User: What surface does this nanobody cover on its target, a nucleotidyl transferase of the AbiEii/AbiGii toxin family?

Target: MSHWESLFDEAVSIIAQANKSFPIVDSWTFGGGTALMLQINHRESFDIDIFIDDPQVLPYLNPTTQGYTLKMNPDDYQSDGTHALKIIFKEIGEIDYICAPGLTDEPTSRVSVRGVEVDLETPAEIIAKKVHYRGSTLQPRDMFDIACVARAYGDDYIIEALLPFKEKAAAALNVAENMDEGFARKIMGKLLFRDGYGDIAKSAQATTVSLLRSVCEHEPSVSVSPSSPSPR

Starting nanobody: QLQLVESGGGLVQAGGSLRLSCTASGSAFVMGWFRQGPGKEREFVAYIKVLTGATYYADSVKGRFTISRDNAKNTLYLQMNSLKSEDTAVYYCAVIPPGGNSAAVWGKGTRVTVSS

Modelled complex:
Amino acid sequence: MSHWESLFDEAVSIIAQANKSFPIVDSWTFGGGTALMLQINHRESFDIDIFIDDPQVLPYLNPTTQGYTLKMNPDDYQSDGTHALKIIFKEIGEIDYICAPGLTDEPTSRVSVRGVEVDLETPAEIIAKKVHYRGSTLQPRDMFDIACVARAYGDDYIIEALLPFKEKAAAALNVAENMDEGFARKIMGKLLFRDGYGDIAKSAQATTVSLLRSVCEHEPSVSVSPSSPSPR
Amino acid sequence: QLQLVESGGGLVQAGGSLRLSCTASGSAFVMGWFRQGPGKEREFVAYIKVLTGATYYADSVKGRFTISRDNAKNTLYLQMNSLKSEDTAVYYCAVIPPGGNSAAVWGKGTRVTVSS
Repeated sequence: MSHWESLFDEAVSIIAQANKSFPIVDSWTFGGGTALMLQINHRESFDIDIFIDDPQVLPYLNPTTQGYTLKMNPDDYQSDGTHALKIIFKEIGEIDYICAPGLTDEPTSRVSVRGVEVDLETPAEIIAKKVHYRGSTLQPRDMFDIACVARAYGDDYIIEALLPFKEKAAAALNVAENMDEGFARKIMGKLLFRDGYGDIAKSAQATTVSLLRSVCEHEPSVSVSPSSPSPR
Repeated sequence: QLQLVESGGGLVQAGGSLRLSCTASGSAFVMGWFRQGPGKEREFVAYIKVLTGATYYADSVKGRFTISRDNAKNTLYLQMNSLKSEDTAVYYCAVIPPGGNSAAVWGKGTRVTVSS
């Protein structure tokens, strides 16, 4: 069946083909919604998000210019040439290669996925990237993910991850506060919930607003205890 | 056409040092070294990304070999320290040009022999 596994295998195969001569893709991380799903099992996710830190590598990942062998037939390619390459498989999902550095102190854990050793992005890193890079383009699905991580890891886990990005958190907060509640609930209702996380959709917007407000209102401290009850 | 000229190979005792050079006639995205020992397949040694200076090494040479580049001379160096008999090989310079195919362009190679 067409699922994230086939896209993951293809994404890794493209990297292996790019590395045939030199290993020019010398580090990459597995992030985004599917990496989060593998850790907290909150909803179905199909897209594969691969992060790299060298924009020079992106042209060498594009099968259309390299002649790489693919097991699946892409329907479209979208590239801005410097930050992202998207490979679209209609009715299956997308492979995204994205130039973005790690945002948090310990952004990944080394794990085995489908027999491949990967740097899997932590929930904190995934949420930090959603807020930092989406900001004013925050989506209802992002609010659901944020709320699910808050349930699994606690509010302080999210707040601490986002403190370095207050300006982007403020932009995301503005979107979350002003998004029509009916629209947000309708879009989140289309998600395929797992492990009892479906009840979070009812409160995900409000939870997201509360967390982002706590980040934006947090006052810097030089010696705050890790156990402080206030947002850090 | 991109030309690669290697030099610096020779005979050296185990524990010794040797420095290889490679001059490229054109622009590069990646420059690096491979080696092929007697009866073995060619294997990756090290590379440098030209614009950023980022380096990558095979595990077998980490801590002993250093790759560097002189931008003004368009010359790649491989400093090989603490040499072992298993480092005996023909060393090849290789380049991936900018904006091109990920397949490398290869030099003719330079022989390194490490005697025990």

Reply: It covers a largely hydrophobic target patch formed by loop residues Phe22, Pro23 and Ile24 and helical Tyr60, along with polar Asp26, Asp54, Gln56 and Gln66. Numbering is sequential along each chain, not an antibody scheme. Every structure and binding effect here is computed, not measured in a laboratory.

User: Would the nanobody's K49I variant be a stronger or a weaker candidate?

Reply: Far weaker, by prediction. Binder Lys49 forms salt bridges with target Asp26 and Asp54 and hydrogen-bonds to the Ile24 backbone. Isoleucine can do neither, which may explain why no reliable binding arrangement emerges.

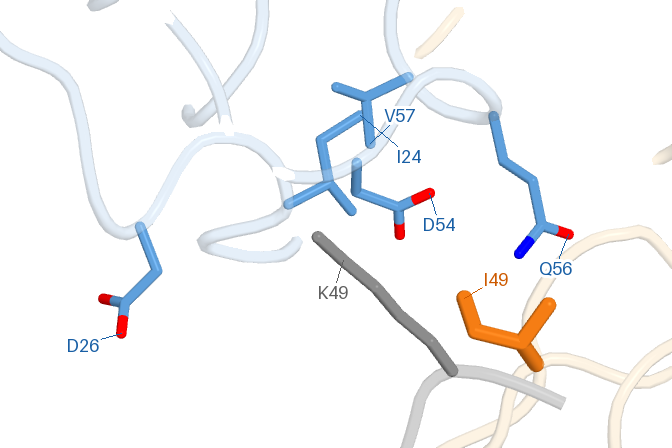
K49I, with the old side chain gray, the new one orange, and target residues including Ile24, Asp26 and Asp54 blue. Here and below, any dashes link polar atoms that lie close in one sampled model; the text follows the consensus of the predictions, so the two can differ.

User: Does A104V strengthen or weaken the complex?

Reply: It is predicted to strengthen it, and this variant becomes the working design. Both alanine and valine only graze target Ser21 and Phe22, and binder Ser102 loses a hydrogen bond to target Tyr68, so the contacts do not explain the gain.

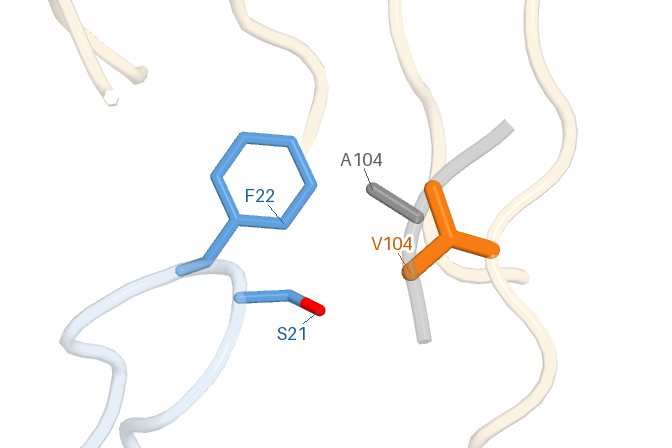
A104V beside target Ser21 and Phe22.

User: What would you expect P97G to do to binding, if anything?

Reply: I expect it to weaken binding greatly. The backbone of binder Pro97 hydrogen-bonds to target Tyr60, whereas glycine holds no lasting contact. Binder Ser102 also loses its bond to target Gln66. Proline's rigid ring probably keeps this binder loop in shape.

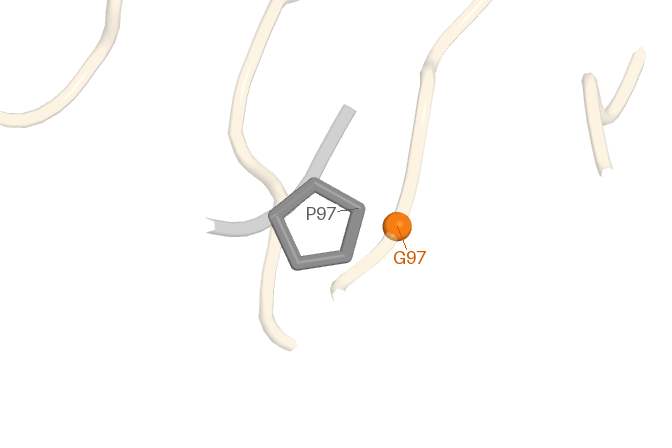
P97G, with no target residue near enough to show.

User: How does K49R fare against the working design?

Reply: It fares worse in the predictions. Arginine keeps lysine's bonds to the target's Ile24 backbone and Asp54 and also pairs with Asp26, but binder Tyr56 loses contact with target Pro23. Positive charge alone seems insufficient, and the slimmer lysine may fit better.

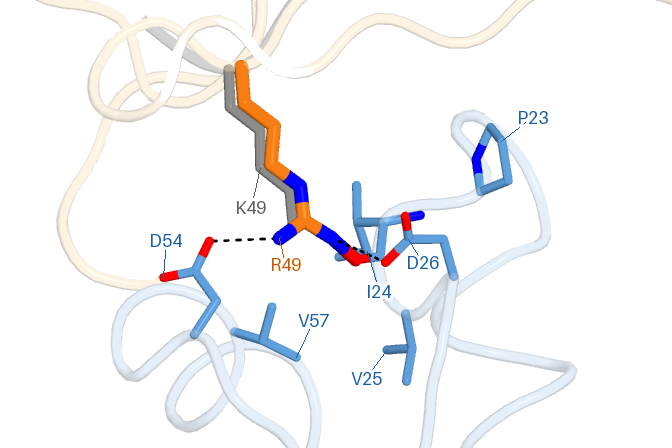
K49R near target Pro23, Ile24, Asp26 and Asp54.

User: Should A94D be avoided?

Reply: Yes, predicted binding drops sharply. Aspartate rests against target Phe22 as alanine does, but burying a charge beside that ring is probably costly. Binder Tyr47 also loses contact with target Ile24, and binder Ser102 with target Gln66.

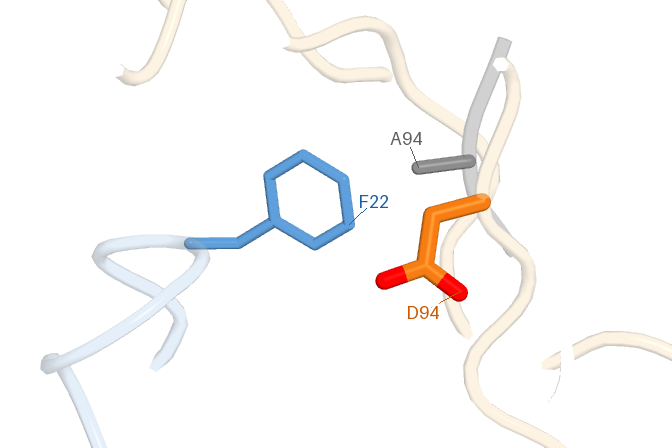
A94D beside target Phe22.

User: What does I96Y do to affinity?

Reply: Nothing meaningful; computed affinity holds steady, so binder Ile96 stays. Tyrosine keeps the contacts with target Phe22 and Tyr60 and adds Ile24, but binder Lys49 loses its hydrogen bond to that residue's backbone. The changes may cancel.

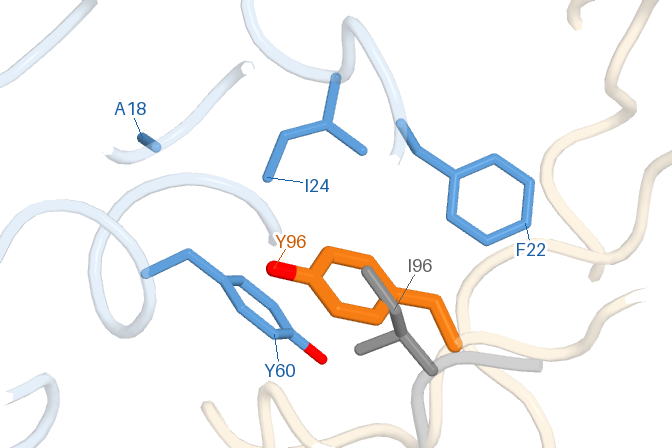
I96Y among target Phe22, Ile24 and Tyr60.

User: Would the G100D variant be a stronger or a weaker candidate?

Reply: Neither; it is predicted to be about equivalent and is not kept. The backbone of binder Gly100 hydrogen-bonds to target Tyr60 and Gln66, which aspartate only brushes. Binder Ile96, Pro97 and Ser102 lose contacts too, but the loop seems to compensate: its Gly99 bonds to target Gln66, and its Asn101 engages target Ala18 and Tyr60.

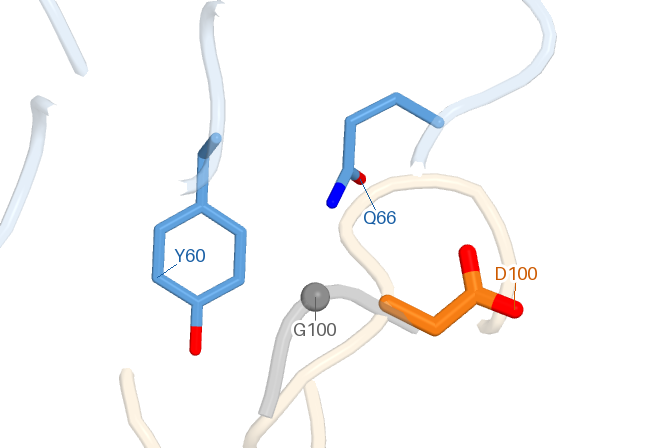
G100D near target Tyr60 and Gln66, with the old binder laid onto the new pose.

User: Does A94V strengthen or weaken the complex?

Reply: It weakens the modelled complex greatly. Valine still meets target Phe22, but binder Phe34, Phe44 and Tyr47 lose contacts with target Ser21, Pro23 and Ile24, respectively, while binder Thr52 reaches target Asp54. Since both aspartate and valine do poorly, there may be little room beyond alanine's methyl group.

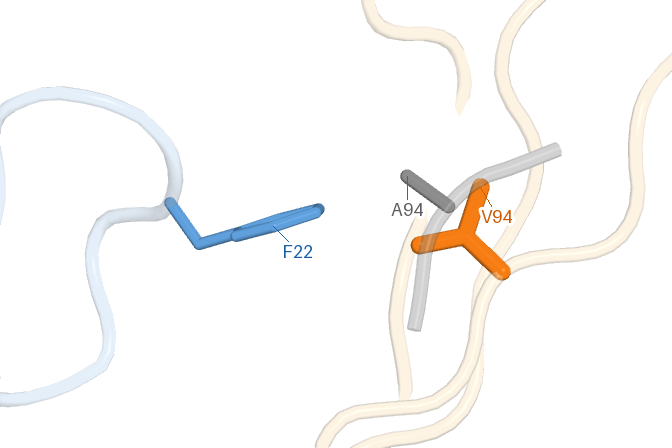
A94V beside target Phe22.

User: What would you expect from S102F?

Reply: Much weaker binding is expected. Binder Ser102 hydrogen-bonds to target Gln66, whereas phenylalanine lies against target Ile24, Tyr60 and Gln66 without that bond. The wider contact apparently cannot replace a small, well-placed polar group.

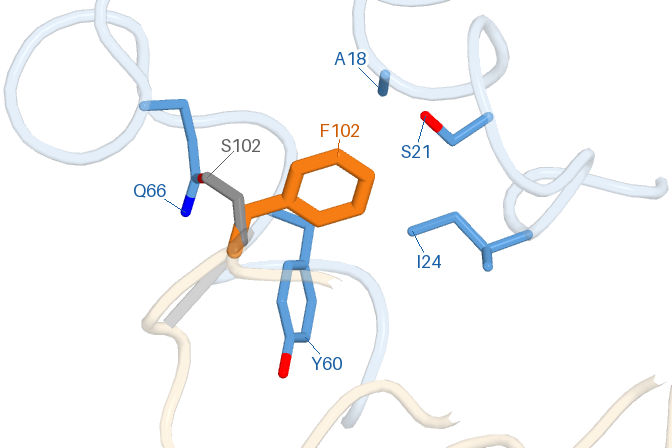
S102F among target Ile24, Tyr60 and Gln66.

User: How does the G99F variant fare?

Reply: It fares better in the predictions, so G99F joins A104V in the working design. Phenylalanine keeps glycine's backbone hydrogen bond to target Tyr60, and binder Ser102 now also rests against that tyrosine. The new ring gains no clear contact of its own, so it may help indirectly by restricting the loop's motion.

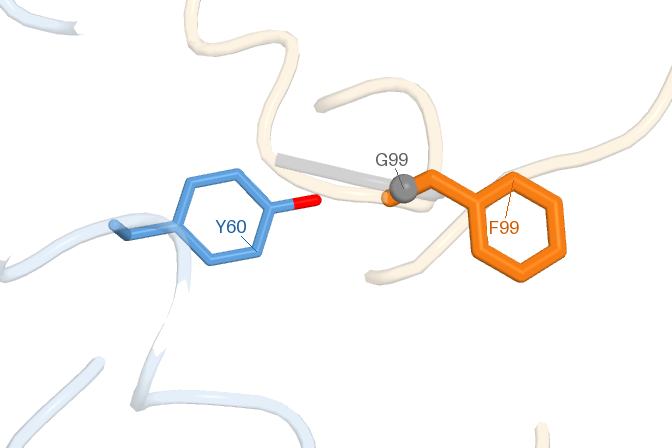
G99F beside target Tyr60.

User: With that mutation in place, should I96Y be avoided?

Reply: Not necessarily; it is again predicted to be neutral, and is not adopted. Tyrosine adds target Ile24 to its Phe22 and Tyr60 contacts, and binder Val104 settles against Phe22. Perhaps offsetting this, binder Lys49 loses its bond to the target backbone, and binder Ser102 leaves target Tyr60.

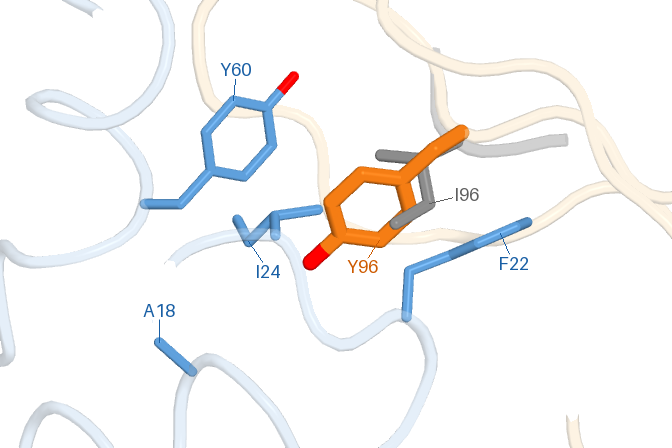
I96Y with target Ala18, Phe22, Ile24 and Tyr60.

User: What does I96L do to affinity?

Reply: It raises predicted affinity and enters the working design. Leucine keeps target Phe22 and Tyr60 and adds Ile24, while binder Phe29, Val30 and Val104 gain contacts with target Val57, Ile24 and Phe22, respectively. Binder Phe44 leaves target Phe22, and binder Lys49 and Ser102 lose the same contacts as with tyrosine. Because tyrosine also reaches Ile24 without benefit, leucine's advantage may lie in a shape that lets its neighbours settle closer.

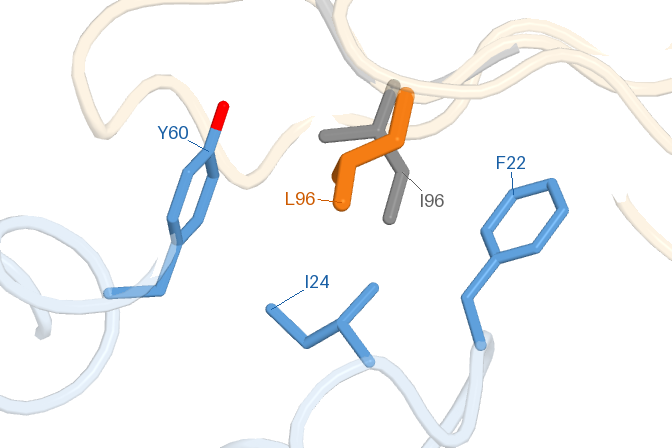
I96L among target Phe22, Ile24 and Tyr60.

User: Would the F29R variant be a stronger or a weaker candidate?

Reply: Far weaker, the predictions suggest. Binder Phe29 nestles among target Ile24, Gln56, Val57 and Tyr60. Arginine gains a salt bridge to target Asp54 and a hydrogen bond to Gln56, but gives up Ile24 and Val57, and binder Val30 and Tyr47 lose Ile24 too. The new polar bonds probably cannot repay the lost hydrophobic packing.

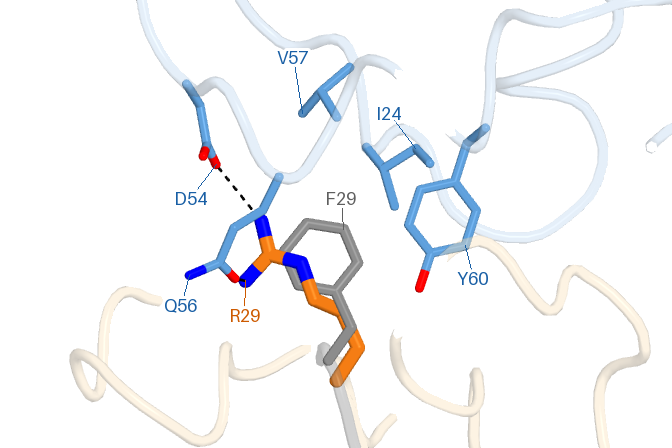
F29R among target Ile24, Asp54, Gln56, Val57 and Tyr60.

User: Does P97G strengthen or weaken the complex as it now stands?

Reply: It again weakens the predicted complex severely. This time glycine keeps proline's backbone bond to target Tyr60, but binder Gly100 loses its own, and binder Phe29 slips off target Val57. That suggests proline matters for loop shape beyond its single hydrogen bond.

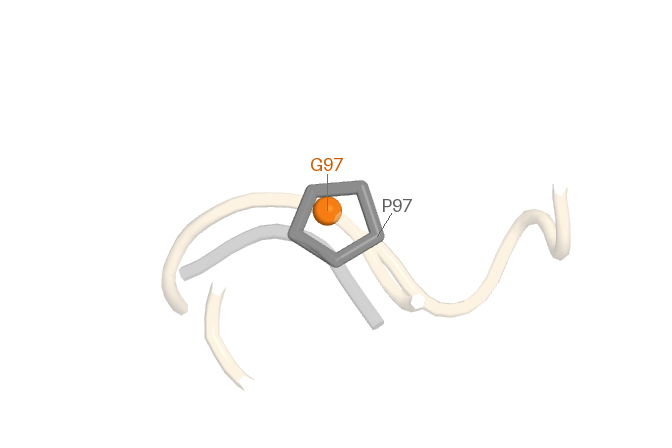
P97G, with no target residue within drawing range.

User: What would you expect G32W to do to binding?

Reply: I expect it to weaken binding substantially. Binder Gly32 scarcely reaches target Phe22, while tryptophan presses against both Phe22 and Ile24. Binder Tyr47 and Lys49 gain hydrogen bonds, but binder Val30, Phe34 and Phe44 lose contacts with target Phe22, Ser21 and Pro23, respectively. The bulky ring probably takes space that the target loop needs.

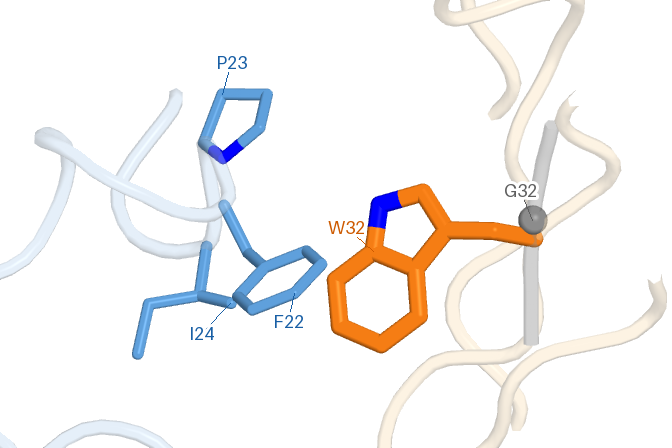
G32W beside target Phe22, Pro23 and Ile24.

User: How does G100M fare against the working design?

Reply: It fares far worse in the predictions. Methionine touches target Thr65 but forfeits glycine's backbone bonds to target Tyr60 and Gln66, and binder Phe99 loses its Tyr60 bond too. Unlike with aspartate, tried in an earlier working design, no replacement hydrogen bonds appear, which may explain the difference.

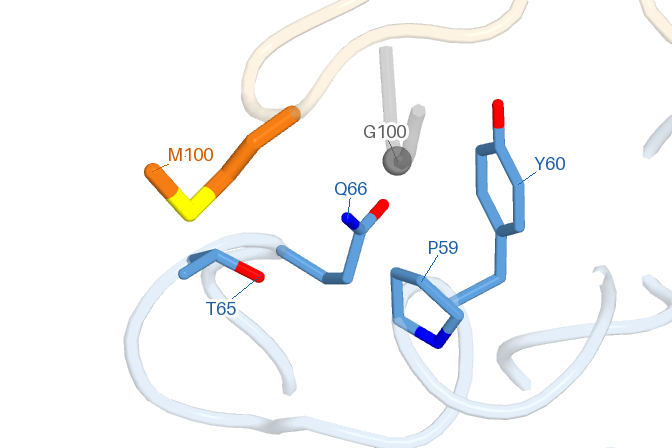
G100M near target Pro59, Tyr60, Thr65 and Gln66.

User: Which variant ranks best overall?

Reply: The one carrying A104V, G99F and I96L. It is predicted to bind far better than the start, with a confidently modelled interface.

Its sequence: QLQLVESGGGLVQAGGSLRLSCTASGSAFVMGWFRQGPGKEREFVAYIKVLTGATYYADSVKGRFTISRDNAKNTLYLQMNSLKSEDTAVYYCAVLPPFGNSAVVWGKGTRVTVSS

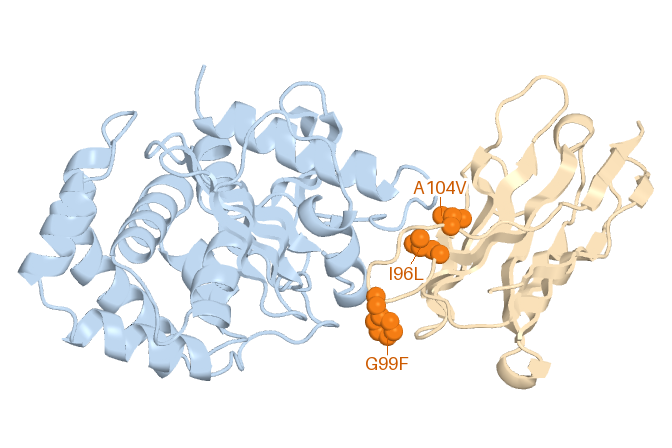
The whole final complex, with the target pale blue, the binder pale orange and the side chains changed by A104V, G99F and I96L as orange spheres.

User: What does this target want from a binder?

Reply: The predictions favor closely fitted hydrophobic cover over target Phe22, Pro23, Ile24 and Tyr60. The binder supplies it through aromatic Phe29, Phe34, Phe44 and Tyr47 and aliphatic Val30, Leu96 and Val104, while its small Gly32 and Ala94 appear to leave room for target Phe22.

For polar contacts, they favor binder Lys49 facing target Asp54, and a binder loop with Pro97, Phe99, Gly100 and Ser102 that hydrogen-bonds to target Tyr60 and Gln66, mostly through its backbone. Tyrosine at binder position 96 and aspartate at 100 are tolerated without gain.

They disfavor enlarging binder positions 32, 94 or 102, putting arginine at 29 or methionine at 100, replacing Lys49 even with arginine, and loosening Pro97 to glycine. An added contact is worth judging by what it displaces.